Mutating a nanobody against acyl carrier protein

The target was acyl carrier protein from Gammaproteobacteria.

Target sequence: MTISFENLQGDLAEILDVKVTEVTADTELTGSEHWDSFAMLSAVALVTQYTEKQVTLGDLSHLATINDFISLLKKLKES

Starting nanobody, numbered sequentially along the chain: QVQLVESGGGLVQPGRSLRLSCAASGYSRSIVVAAWYRQAPGKQRELVASILGSSGTNYADSVKGRFTISRDNGKNTVYLQMNSLKPEDTAVYYCNVLLGLYWGQGTQVTVSS

All structures and outcomes here were computed rather than measured, and real binding may differ.

The first step was L52->I/L98->G. Binder L52, in CDR2, lay against target A45 and L46, and L98, in CDR3, against target F38 and L41. Compared with the start, the pair produced far looser predicted binding. No reliable complex emerged, perhaps because glycine stripped away a hydrophobic contact, though the mutations were not separated. The start remained the parent, the best design so far, on which each step was built.

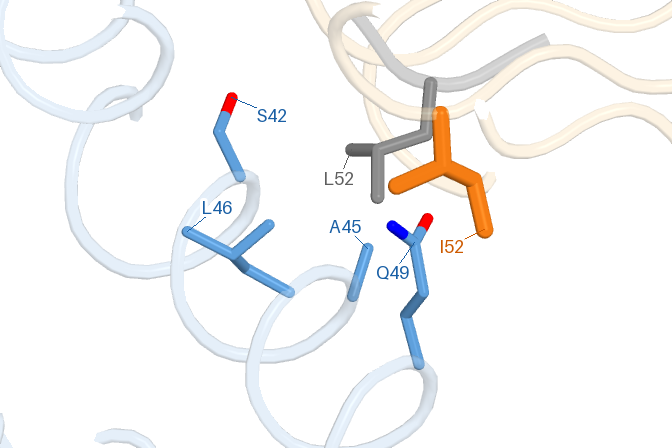
Binder L52->I near target S42, A45, L46 and Q49, with the old side chain gray, the new one orange and target residues blue. The close-ups each come from a single predicted structure, whose polar contacts are dashed; the text goes by what most predictions agree on, which may be fewer bonds.

Step 2 was L52->I/G53->A, pairing the same isoleucine with a mutation at a CDR2 glycine that only grazed target D11 and E14. With these, predicted affinity held about steady, and the parent stayed. I52 added target Q49 to the leucine's contacts, A53 rested on target D11, and binder S54 gained hydrogen bonds to D11. Binder R29 lost its bond to the target's H34 backbone, so gains and losses may have cancelled.

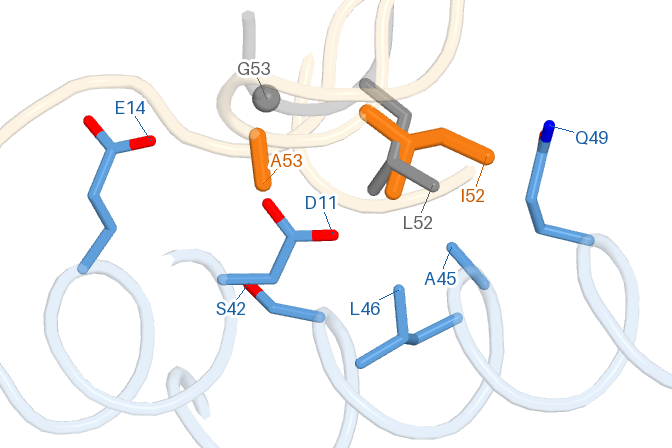
Binder L52->I/G53->A near target D11, E14, A45, L46 and Q49.

Step 3, L52->T, replaced only the leucine on target A45 and L46. This form was predicted to grip more tightly and became the parent. Threonine kept both contacts, while binder S30 met target E14 and binder S54 hydrogen-bonded to target D11. A smaller side chain may have let the loops settle closer, since the S54 bonds had also appeared in step 2 without a net benefit.

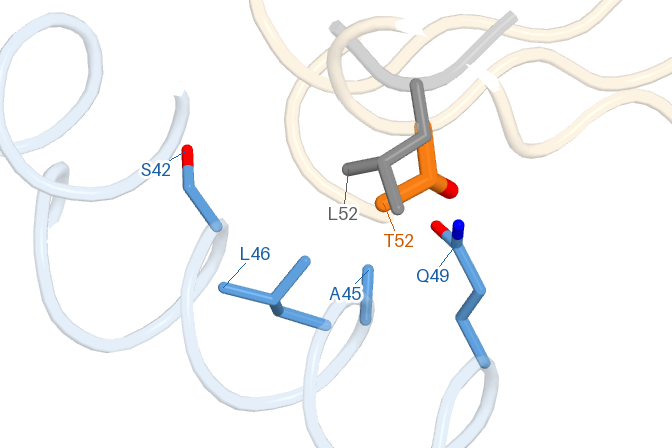
Binder L52->T near target S42, A45, L46 and Q49.

Step 4, L98->R, changed the CDR3 leucine lying on target F38 and L41. Predicted affinity was severely compromised, and the binder could not be placed with confidence. A charged group was probably a poor partner for this nonpolar stretch of helix.

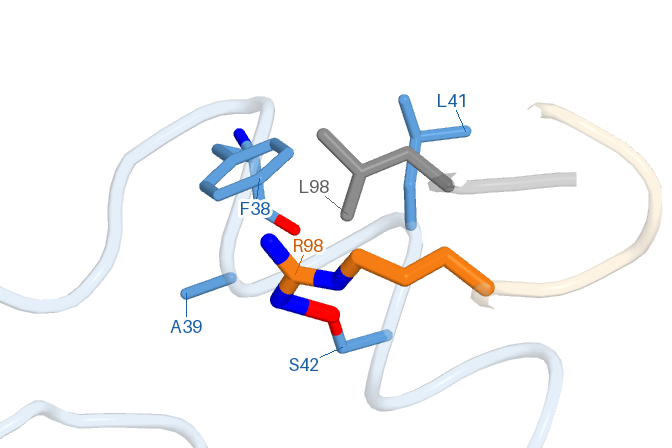
Binder L98->R near target F38, A39, L41 and S42.

Step 5 made S55->R in CDR2, where serine just brushed target Q49. Relative to the parent, it produced roughly equivalent modelled binding and was not kept. Arginine reached target M1, but a contact with the likely mobile end of a chain may be worth little.

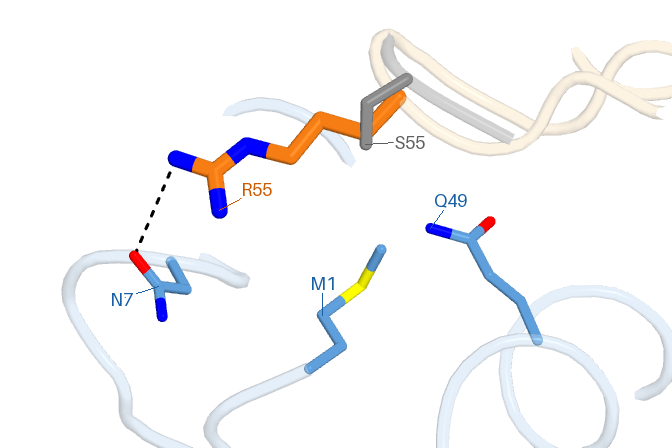
Binder S55->R near target M1, N7 and Q49.

Step 6 was L99->I, at a CDR3 leucine packed against target V44 and A45. With this mutation, expected affinity fell sharply. Isoleucine kept both partners, but binder L101 lost target L41. Branching next to the backbone may have shifted the loop, showing how even an isomer can disturb its neighbours.

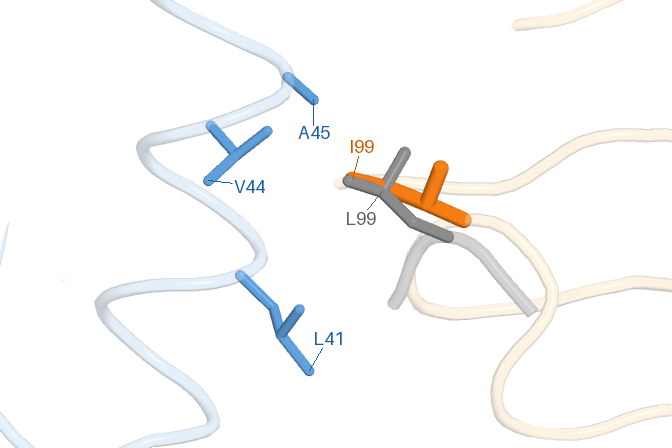
Binder L99->I near target L41, V44 and A45.

Step 7, L101->F, altered another CDR3 leucine touching target F38 and L41. The phenylalanine form was predicted to hold the target less tightly. It touched the same residues, so the contacts did not explain the decline.

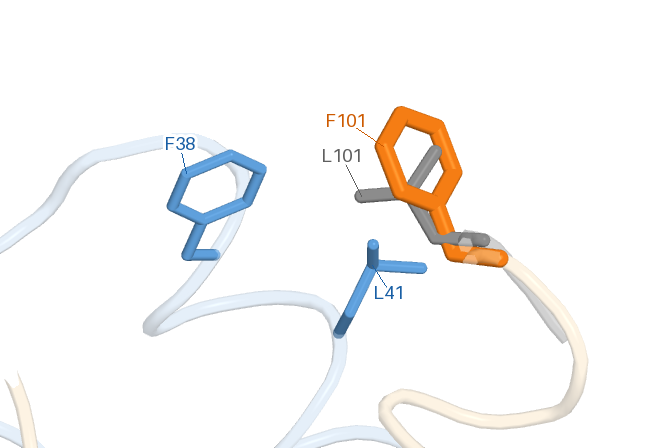
Binder L101->F near target F38 and L41.

Step 8 was R29->I in CDR1. The arginine formed a salt bridge with target D36, leaned on D17 and hydrogen-bonded to the backbone of I15 and H34. Computed affinity was badly impaired, and no dependable pose was found. Isoleucine offered neither charge nor a side-chain hydrogen bond donor, probably leaving this acidic patch without a partner.

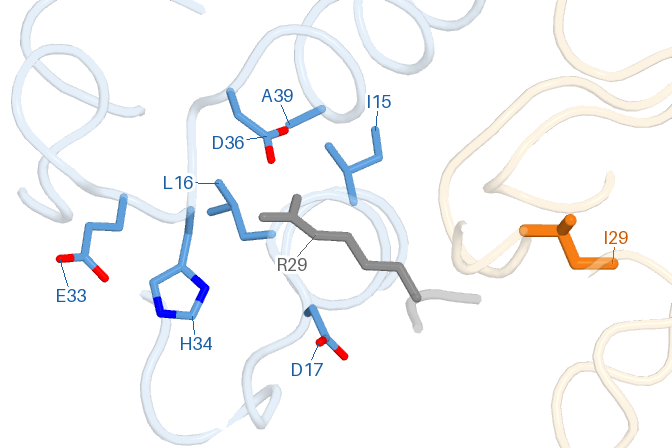
Binder R29->I, overlaid on the parent's pose, near target I15, D17, H34 and D36.

Step 9, L98->V, shortened the leucine on target F38 and L41. Against the parent, it gave much looser predicted binding. Valine retained L41 but lost F38, while binder L101 lost target L41 and binder S30 lost target E14. Hydrophobicity alone seemed insufficient here without the length to reach F38.

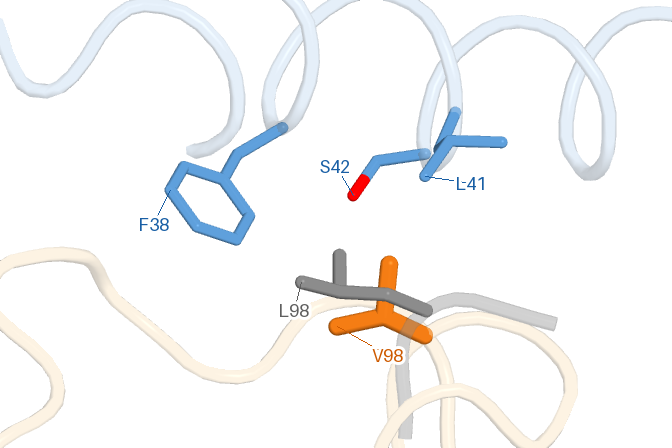
Binder L98->V near target F38, L41 and S42.

Step 10 combined R29->Q/V32->R in CDR1, where R29 paired with target D36 and V32 sat on target E14 and I15. When the binder carried both, predicted affinity plunged and its placement became uncertain. Losing the salt bridge or forcing a long, charged residue against I15 could each have been responsible.

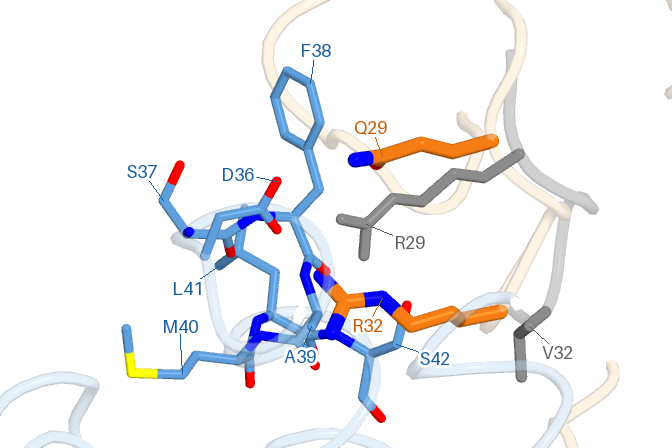
Binder R29->Q/V32->R, overlaid on the parent's pose, with target D36, F38, A39, L41 and S42.

Step 11 was S54->T/G56->N in CDR2. S54 hydrogen-bonded to target D11, and G56 scarcely met target Q49. This form had a far weaker modelled grip. N56 packed against Q49, but T54 lost the hydrogen bonds and only skimmed target D11 and E14. Added branching or the loss of a flexible glycine may have distorted the turn; neither mutation was tested alone.

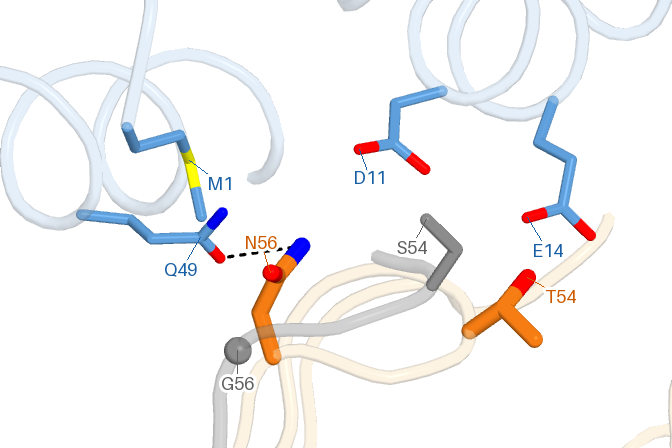
Binder S54->T/G56->N near target M1, D11, E14 and Q49.

Step 12, T52->P, replaced the threonine against target A45 and L46. Predicted affinity was heavily compromised, with no credible bound arrangement. Proline restricts the backbone and lacks an amide hydrogen, so it plausibly deformed CDR2.

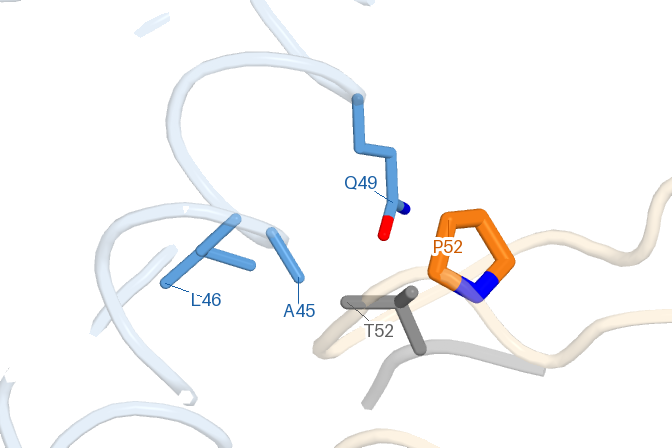
Binder T52->P, overlaid on the parent's pose, near target A45, L46 and Q49.

Step 13 made Y102->H at a CDR3 tyrosine in marginal contact with target F38. It produced far looser computed binding than the parent. Histidine's contact was just as marginal, but binder L98 lost target L41, and binder S54 lost a hydrogen bond to target D11. The larger, less polar ring may have helped to position its neighbours.

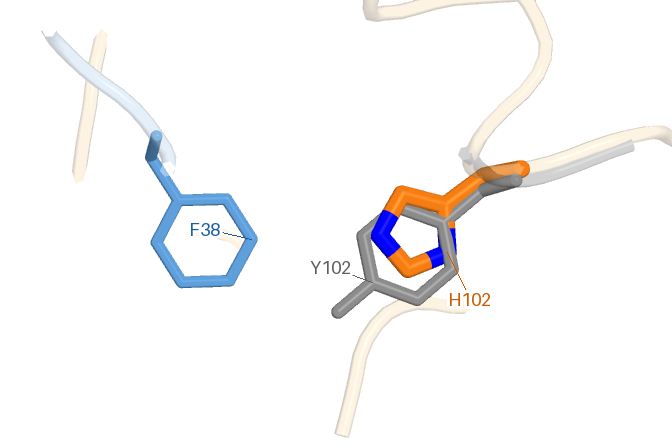
Binder Y102->H near target F38.

Step 14, L99->E, put an acid in place of the leucine on target V44 and A45. With glutamate there, expected affinity dropped steeply. It still touched A45 and hydrogen-bonded to its backbone, but lost V44. The new bond probably could not repay the cost of burying a charge on a nonpolar surface.

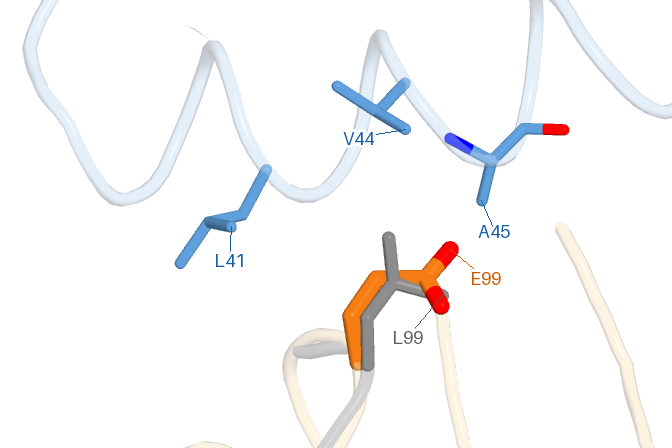
Binder L99->E near target L41, V44 and A45.

Step 15 applied L98->F to the parent, which still carried only L52->T, enlarging the residue on target F38 and L41. This form was predicted to grip more tightly and became the new parent. Phenylalanine kept both partners. Its broad ring probably covered them more fully, consistent with the poor predictions for short valine and charged arginine.

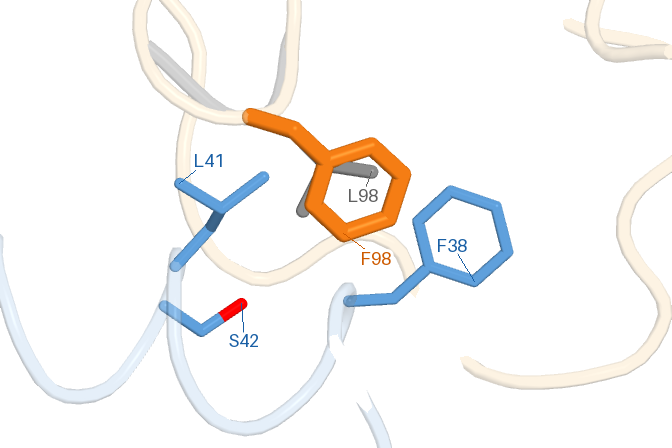
Binder L98->F near target F38, L41 and S42.

Step 16 was V32->F/Y102->F. V32 touched target E14 and I15, and Y102 by now rested on target F38. Predicted affinity improved, and both mutations were carried forward. F32 kept the valine's partners and added target D11, S42 and L46, while F102 stayed on F38. Binder S30 gained a hydrogen bond to target E14, although binder V33 and T52 lost target S42 and L46, respectively. The ring at 32 may have filled space between two target helices, but this step alone could not assign credit.

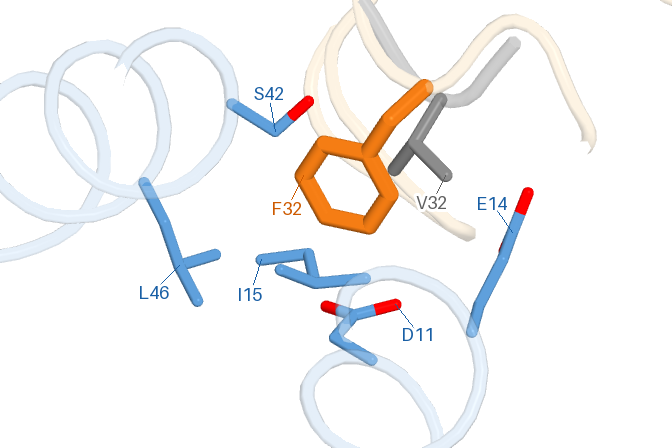
Binder V32->F near target D11, E14, I15, S42 and L46.

Step 17, R29->K, exchanged the arginine that engaged target D36, D17 and the backbone of I15 and H34. It gave predicted binding about equivalent to the parent's and was not adopted. Lysine lost the backbone hydrogen bonds but kept the D17 contact and the D36 salt bridge, suggesting that positive charge mattered most.

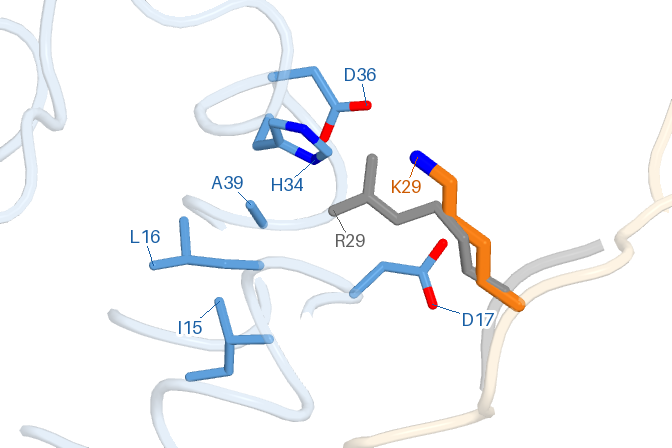
Binder R29->K near target I15, D17, H34 and D36.

Step 18 made S54->N at the serine hydrogen-bonded to target D11. With asparagine, computed affinity stayed roughly level, and serine was retained. N54 lost those bonds and only grazed target D11 and E14. The bonds therefore seemed dispensable in this parent, casting doubt on them as the sole explanation for step 11.

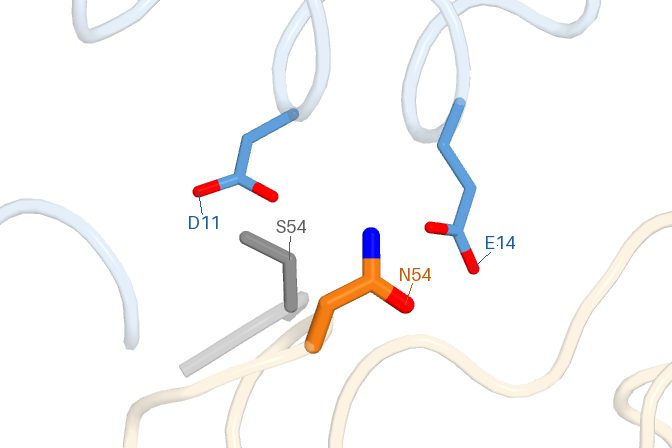
Binder S54->N near target D11 and E14.

Step 19, F102->Y, restored tyrosine where phenylalanine lay on target F38. This form was predicted to grip about as tightly, and the parent stood. Tyrosine made the same contact, so its hydroxyl appeared unimportant, which pointed to V32->F as the source of the gain in step 16.

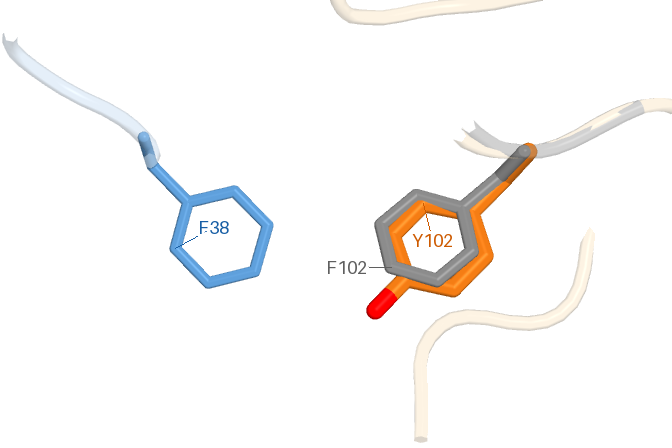
Binder F102->Y near target F38.

The best design overall carried V32->F/L52->T/L98->F/Y102->F. Its interface was confidently modelled, and its predicted binding was far better than that of the start.

Final sequence: QVQLVESGGGLVQPGRSLRLSCAASGYSRSIFVAAWYRQAPGKQRELVASITGSSGTNYADSVKGRFTISRDNGKNTVYLQMNSLKPEDTAVYYCNVFLGLFWGQGTQVTVSS

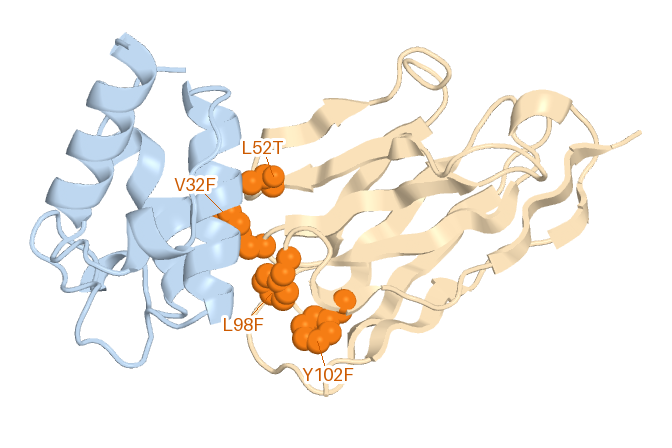
The whole final complex, with the target pale blue, the binder pale orange and side chains that differ from the start as orange spheres.

Taken together, the predictions favored a binder that covered the target's hydrophobic helix from F38 to L46 and complemented the acidic residues beside it. In CDR3, that meant phenylalanine at 98 and leucine at 101 on target F38 and L41, leucine at 99 on target V44 and A45, and phenylalanine or tyrosine at 102. In CDR1, they favored arginine or lysine at 29 for target D36, and phenylalanine at 32 spanning target I15 and L46. In CDR2, threonine did best at 52, while the single mutations at 54 and 55 made little difference. Binder Y27 on target F38 and the salt bridge from binder R71 to target E14 were present in both the starting and final designs, but were never varied.

The predictions disfavored charge at binder positions 98 and 99, a short side chain at 98, isoleucine at 99, phenylalanine at 101, histidine at 102, proline at 52, the S54->T/G56->N pair, and loss of the positive charge at 29.